Mutations in a nanobody designed against an archaeal isochorismatase-like protein

The target was an isochorismatase-like domain-containing protein from Archaea.

Target sequence: MLLLIDVQRGFVSARTEHAVQRIRDLLDCPFGTVVATRFVNVPGSPYRELMGWTGMSSPPDTDLLDFVEERADAVIEKHLYTAVGGRLLALLQERGAGTVYIAGFDTDCCILKNAEDLFERGIPCRVLMHYTASNGGPASEDAARTVLMRSIGSAGVIDGPIGPSDI

Starting nanobody binder, numbered sequentially along the chain: QVQLVESGGGLVQAGGSLRLSCAASRSIFSKYIIGWYRQAPGKQRELVADITTNGIPEYADSVKGRFTIARDNAKNTAYLQMNSLKPEDTAVYYCNAYTKFSGSDDLWGQGTQVTVSS

Backbone model:
Amino acid sequence: MLLLIDVQRGFVSARTEHAVQRIRDLLDCPFGTVVATRFVNVPGSPYRELMGWTGMSSPPDTDLLDFVEERADAVIEKHLYTAVGGRLLALLQERGAGTVYIAGFDTDCCILKNAEDLFERGIPCRVLMHYTASNGGPASEDAARTVLMRSIGSAGVIDGPIGPSDI
Amino acid sequence: QVQLVESGGGLVQAGGSLRLSCAASRSIFSKYIIGWYRQAPGKQRELVADITTNGIPEYADSVKGRFTIARDNAKNTAYLQMNSLKPEDTAVYYCNAYTKFSGSDDLWGQGTQVTVSS
């Protein structure tokens, strides 16, 4: 299974746009199931209340990129960092998925949170670093790499591009 | 609305220097990370340097030791000092202000041309 995190128009920026073509290329790999998440910053959210951030509240910013919406077998809307919950767990069980591959935005926020939540559930996962990016920039990506290498182990963090034979 | 205006571009000979400025129209500048990007004809836009709200700079490898980014939050202005300029530094230079949350919050200037002649 590929878990494609928050590949949405509002998260594309000068800091993340290089990953868009990489993610498009990744979807040529034989993942079997592609689950996309769609973040929406709803009224009353901790992003608004604790951080003063009101972005990602409505279309077009919240729209999945077209090629993601076309390919995804399921879309999970989420209002927080994690998508790891009843619906995702049911999809994993239903599809008989072994390892969860993780790509998308942002490396140091939603990617990190979902990888650690899967880890705590005993679900094997691989963060595909080459296919992630952060709106915080390269320093935020490097920090996420350091944290993930420790928190989920080095085997769970994949550098460099992958091909169809790696699935 | 906050506007970013770049200045200081122009034509310079190789080995010369230019100083780019990015000015904001409103006093919210201190809330933003300020970046300089450049785009040469037929190439992708690339990050040159950025500077955090607290004044910590980062540089692309291609400009380290030659370029210096600074900010003056009191004047709502950031600067890119470009020394030892090379023909390959020829590009349109863009100022960008961002908050690390999403691309939809980004502010961009219109760009300023830098041309380095051999």

All structures and outcomes described here were computed, not measured in an assay.

1. Tyr98Asn, in the binder's CDR3, was expected to enhance affinity over the starting design. Both tyrosine and asparagine packed against target Arg15, and binder Ser102 gained a contact with target Met56. The smaller side chain may have let the loop settle more closely. This became the best design so far.

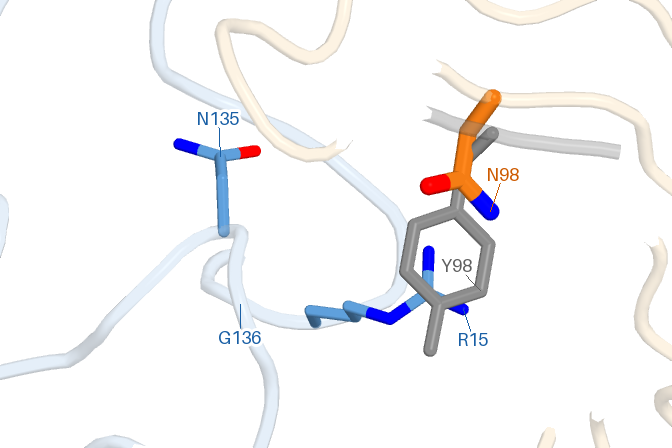
Tyr98Asn near target Arg15, Asn135 and Gly136, with the old side chain in gray, the new one in orange and target residues in blue. Only one of the repeated predictions is pictured each time, with dashes for its possible hydrogen bonds; the text counts only contacts that most of the models share.

2. Together, Asn98Ser and Gly103Ile in CDR3 were expected to reduce affinity sharply relative to the best design so far. Binder Asn98 had rested against target Arg15, while the backbone of binder Gly103 had hydrogen-bonded to target Gly10 and Asn135. The variant could not be placed reliably on the target. A branched side chain might have disturbed this close backbone approach, but the two effects were not separated. Neither mutation was kept.

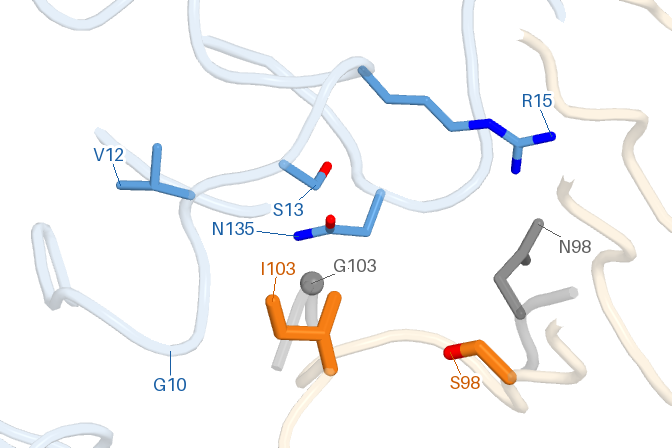
Asn98Ser and Gly103Ile with target Gly10, Val12, Ser13, Arg15 and Asn135.

3. Asp50Glu in CDR2 was paired with Ser104Tyr in CDR3, and the expected result was a large reduction in affinity. Binder Asp50 had no persistent target contact at this stage. Binder Ser104 had formed a backbone hydrogen bond with target Gly10 and another hydrogen bond with target Asp61, in a space that might not accommodate an aromatic ring. No dependable binding geometry emerged, and either mutation could have been responsible. Both were discarded.

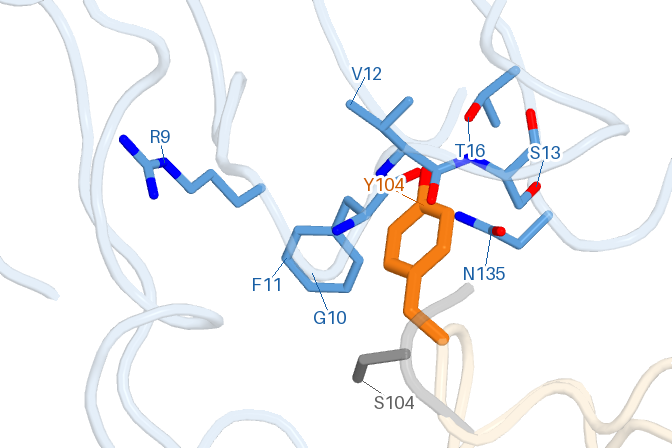
Ser104Tyr, laid onto the earlier design's pose, with target Gly10, Phe11, Val12, Ser13 and Asn135.

4. The combination of Asp50Ser and the CDR3 mutation Asn96Glu was expected to reduce affinity. Binder Asn96 had only grazed target Arg15, and binder Asp50 had made no lasting contact. Although glutamate could in principle pair with that arginine, the variant's position on the target was uncertain, so the contacts offered no explanation. The first design remained the best so far.

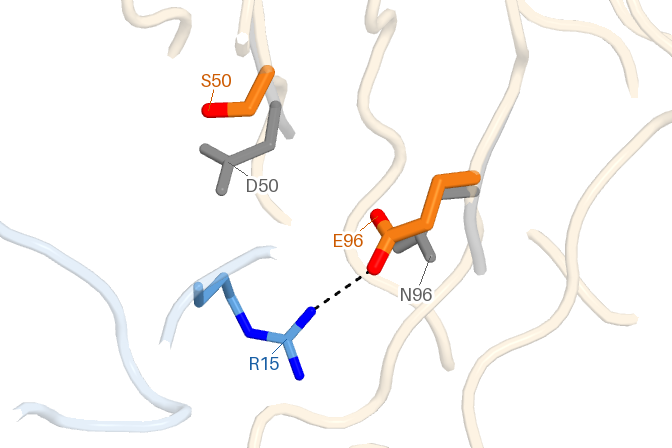
Asp50Ser and Asn96Glu with target Arg15.

5. An enhancement in affinity was expected from Asp106Glu in the binder's CDR3. The aspartate had only brushed target Ser13 and Arg15, whereas glutamate packed against target Ser13 and Ala14 and hydrogen-bonded to the Ala14 backbone. The extra methylene probably supplied the necessary reach. Elsewhere, binder Ile33 gained contacts with target Arg15 and Gly136, and binder Leu47 with target Pro138. Binder Lys100, Ser104 and Asp105 lost interactions with target Gly136, Gly10 and Trp53, respectively. The mutation was carried forward.

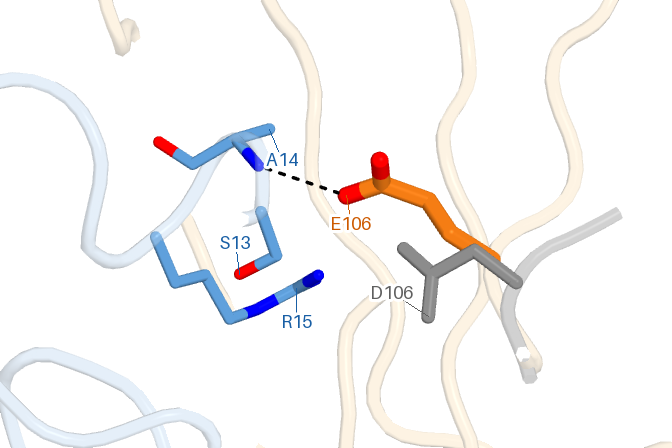
Asp106Glu with target Ser13, Ala14 and Arg15.

6. Phe29Leu in CDR1 and Pro57Thr in CDR2 were together expected to leave affinity about the same. Neither binder position engaged the target consistently before or after mutation, which probably accounted for the tolerance. Design 5 remained the best so far.

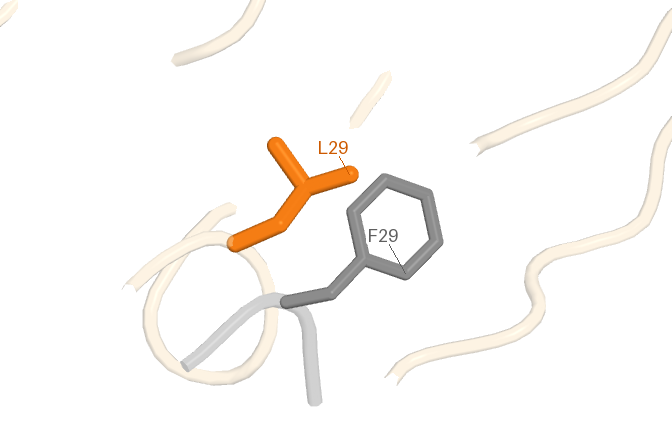
Phe29Leu, with no target residue close enough to be drawn.

7. With Glu58Asp in CDR2 and Asn98Met in CDR3, affinity was expected to fall steeply. Binder Glu58 had packed against target Pro138 and Ala139, close to the like charge of target Asp142. Binder Asn98 had lightly touched target Ser13, Arg15 and Asn135. Aspartate kept the negative charge with less reach, and methionine added nonpolar bulk in polar surroundings. Either might have hurt, but the predicted complex was too uncertain to interpret. The pair was dropped.

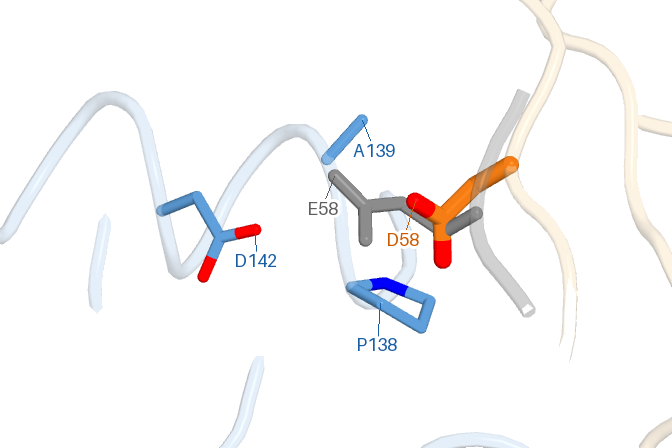
Glu58Asp with target Pro138, Ala139 and Asp142.

8. Lys100Pro, in CDR3, was expected to have little effect on affinity. Lysine and proline each made only glancing contact with target Asp106, Asn135 and Gly136. The loop apparently did not need a positive charge here and tolerated a more constrained backbone. Lys100 was retained.

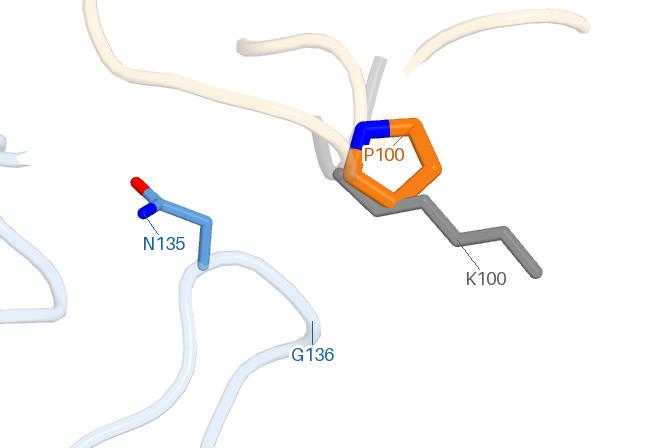
Lys100Pro with target Asn135 and Gly136.

9. Glu58Ser was expected to enhance affinity. Serine preserved the packing against target Pro138 and hydrogen-bonded to the backbone of target Ala139. It also removed the binder's negative charge beside target Asp142, so relief of repulsion and the new bond may both have contributed. This became the best design so far.

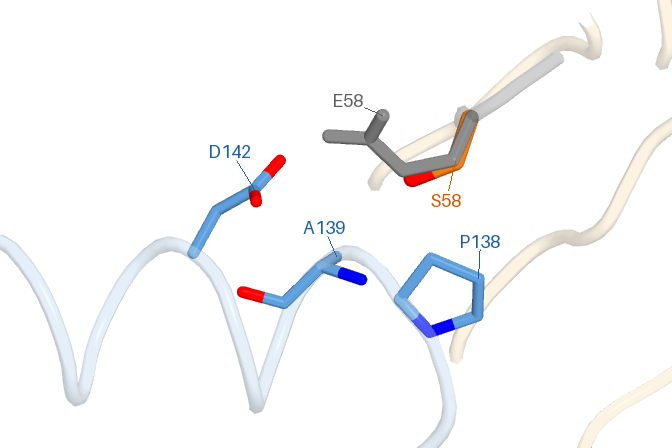
Glu58Ser with target Pro138, Ala139 and Asp142.

10. On its own, Asp50Glu was expected to reduce affinity greatly. In the best design so far, binder Asp50 now formed a salt bridge with target Arg15 and packed against target Pro138. With glutamate, no reliable complex was obtained. Because the charge was unchanged, the result suggested that the site could not accommodate a longer side chain. The same mutation may have contributed to the outcome of design 3. Asp50 was kept.

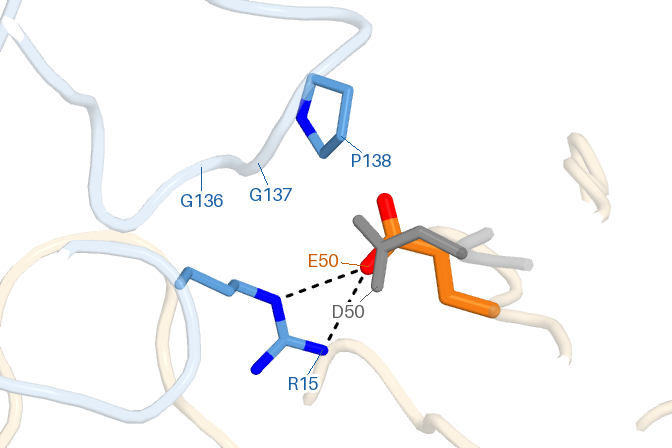
Asp50Glu with target Arg15, Gly136, Gly137 and Pro138.

11. Ser58Thr and the CDR3 mutation Thr99Trp were jointly expected to enhance affinity. Binder Thr58 still packed against target Pro138 but lacked the hydrogen bond to target Ala139. At binder position 99, a faint contact with target Asn135 gave way to equally faint ones with target Met51 and Gly52. Nearby, binder Lys100 gained packing against target Met51 and Trp53, and binder Phe101 against target Phe11. Better seating of CDR3 on these hydrophobic residues was a plausible cause, although neither mutation was tested alone. Both were carried forward.

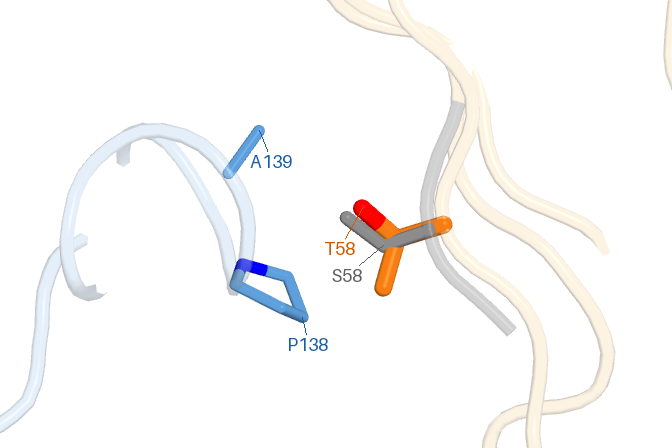
Ser58Thr with target Pro138 and Ala139.

12. A large reduction in affinity was expected when Thr52Leu in CDR2 was combined with Glu106Gln in CDR3. Binder Leu52 packed against target Ala139, which threonine had only skimmed. Binder Gln106 stayed against target Ser13 but lost the hydrogen bond to the backbone of target Ala14, and binder Lys100 lost contact with target Met51. A neutral amide may have been a poorer partner for that backbone than a carboxylate, though the bulkier leucine could also have shifted the binder. Neither mutation was adopted.

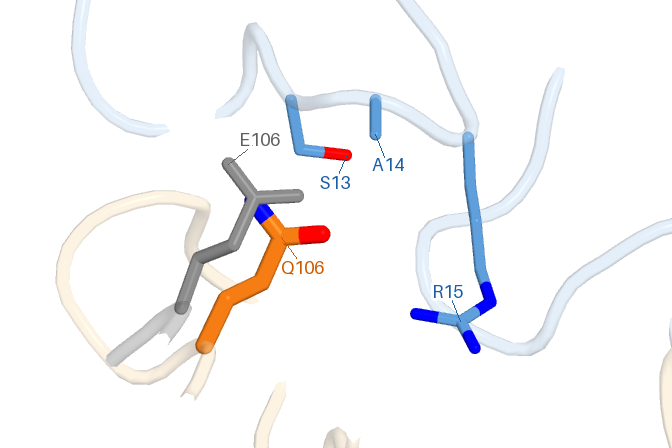
Glu106Gln with target Ser13, Ala14 and Arg15.

13. Lys100Arg left the expected affinity essentially unchanged. Arginine packed against target Met51 and Trp53, as lysine had, and added a hydrogen bond to the Met51 backbone. The extra bond brought no evident benefit, and design 11 remained the best so far.

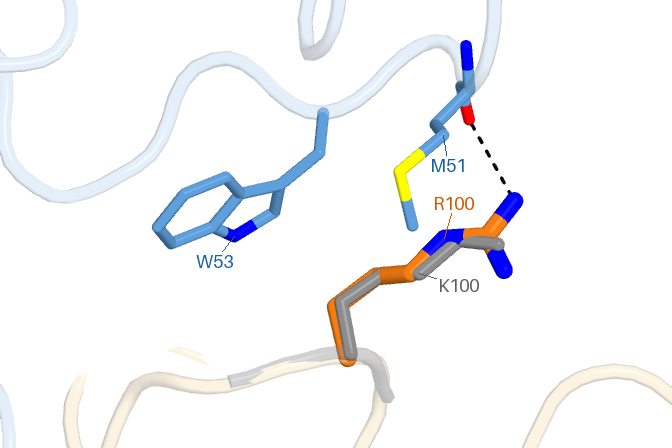
Lys100Arg with target Met51 and Trp53.

14. Gly103Glu was expected to reduce affinity. The backbone hydrogen bond to target Gly10 survived, but neighboring binder Ser104 lost its hydrogen bond to target Asp61. Glycine has no side chain and adopts backbone angles that other residues disfavor, so its replacement may have crowded or strained the loop. Gly103 was retained.

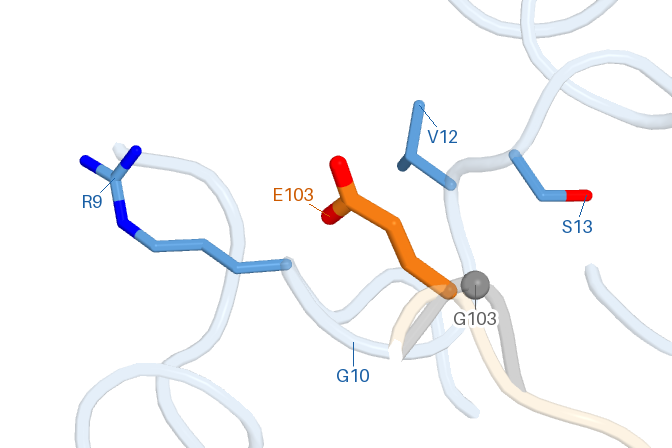
Gly103Glu with target Arg9, Gly10, Val12 and Ser13.

15. For Lys100Gly, no appreciable change in affinity was expected. Packing against target Met51 and Trp53 gave way to marginal contact with target Trp53 and Asn135, and binder Ser104 again lost its bond to target Asp61. Together with the proline and arginine variants, this suggested that the side chain at binder position 100 contributed little. It also made the lost Ser104 bond an unlikely sole explanation for design 14. The mutation was not kept.

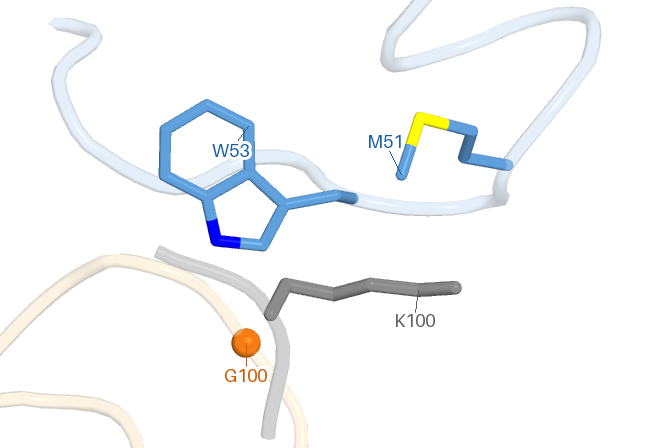
Lys100Gly with target Met51 and Trp53.

16. Gly103Asp was expected to reduce affinity. Aspartate kept the backbone bond to target Gly10 and added packing against target Gly10 and Ser13, but it brought a negative charge close to target Asp61. The bond between binder Ser104 and Asp61 disappeared. Repulsion may have contributed, although a need for glycine's small size or flexibility would fit all three replacements tried here. The best design so far was unchanged.

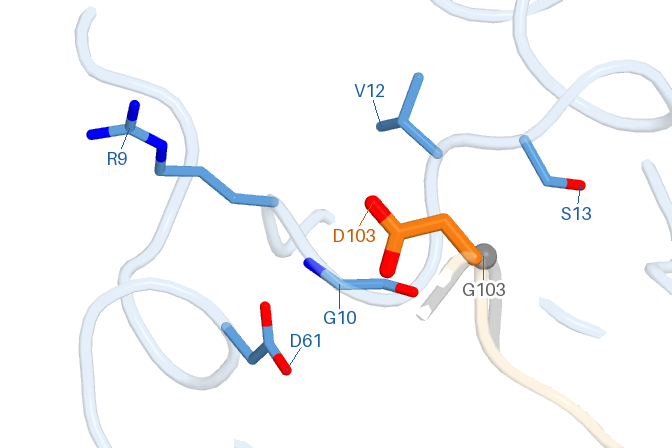
Gly103Asp with target Arg9, Gly10, Val12, Ser13 and Asp61.

17. Asp50Asn was expected to reduce affinity substantially. The salt bridge to target Arg15 became a hydrogen bond, and packing against target Pro138 was lost. Binder Ser102 also exchanged its contact with target Met56 for one with target Trp53. Since asparagine preserved size and glutamate had preserved charge, binder position 50 appeared to require both. Aspartate stayed in place.

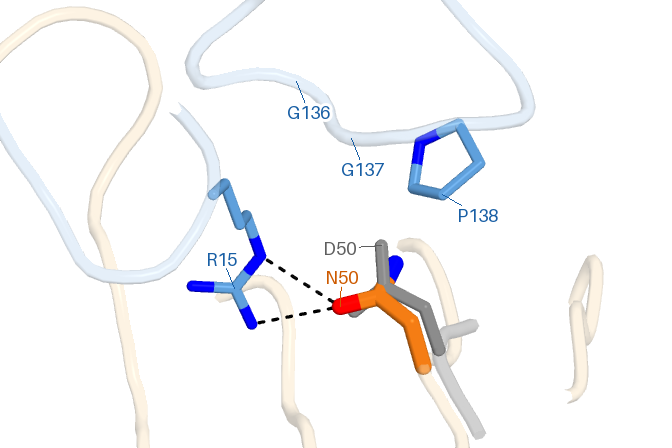
Asp50Asn with target Arg15, Gly136, Gly137 and Pro138.

18. Asn98Ser and Ser102Leu, both in CDR3, were together expected to reduce affinity. Binder Ser98 kept light contact with target Arg15 and Asn135 but no longer reached target Ser13. Binder Leu102 packed against target Gly10, Trp53, Met56 and Asp61, where serine had packed only against Met56. Meanwhile, binder Asp105 lost its hydrogen bond to target Trp53. The leucine may have crowded the loop despite its broader contact, but its effect could not be separated from that of Ser98. Neither mutation was kept.

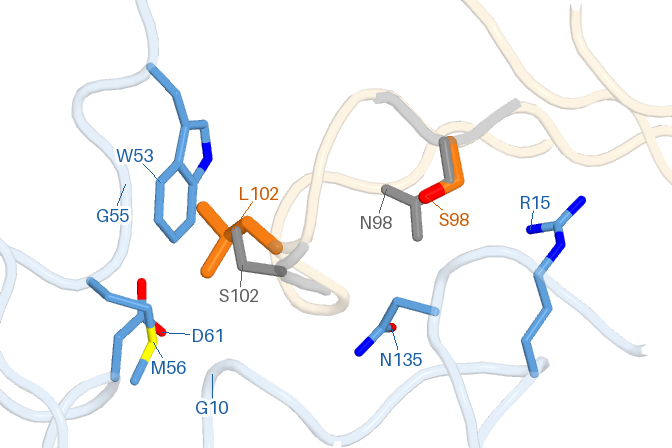
Asn98Ser and Ser102Leu with target Gly10, Arg15, Trp53, Met56, Asp61 and Asn135.

Design 11 was the best overall, differing from the start by Glu58Thr, Tyr98Asn, Thr99Trp and Asp106Glu. Its interface was predicted with confidence, and its expected affinity was greatly enhanced over that of the starting design.

Final sequence: QVQLVESGGGLVQAGGSLRLSCAASRSIFSKYIIGWYRQAPGKQRELVADITTNGIPTYADSVKGRFTIARDNAKNTAYLQMNSLKPEDTAVYYCNANWKFSGSDELWGQGTQVTVSS

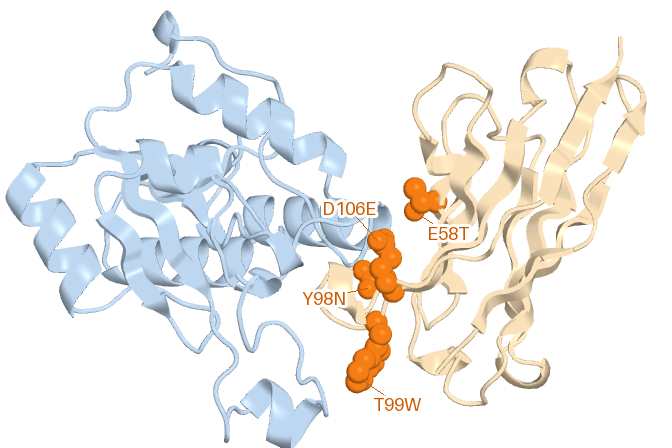
The final complex, with the target in pale blue, the binder in pale orange and side chains that differ from the start as orange spheres.

The predictions favored a binder with precisely placed acidic groups around target residues 13 to 17. Binder Asp50 paired with target Arg15, which also hydrogen-bonded to binder Asn96, and binder Glu106 reached the backbone of target Ala14. In the binder's framework, Tyr37 and Trp108 packed against target Ala14, Arg45 formed a salt bridge with target Glu17, and Leu47 met target Pro138, although none of these binder residues was varied. A small, neutral hydroxyl side chain suited binder position 58, beside target Pro138 and Asp142.

In CDR3, the favored designs placed the aromatic binder Phe101, also never varied, against target Phe11, Met51, Trp53 and Cys109. Small residues followed at binder positions 102 to 104, with Gly103 pairing its backbone with that of target Gly10. Asparagine was preferred to tyrosine at binder position 98, tryptophan at 99 helped only as part of a tested pair, and position 100 was permissive. The predictions argued against changing the length or charge of binder Asp50, replacing binder Gly103, or placing acidic groups next to target Asp61 or Asp142. On the less certain evidence of paired mutations, they also disfavored bulk at binder positions 102 and 104 and loss of the charge on binder Glu106.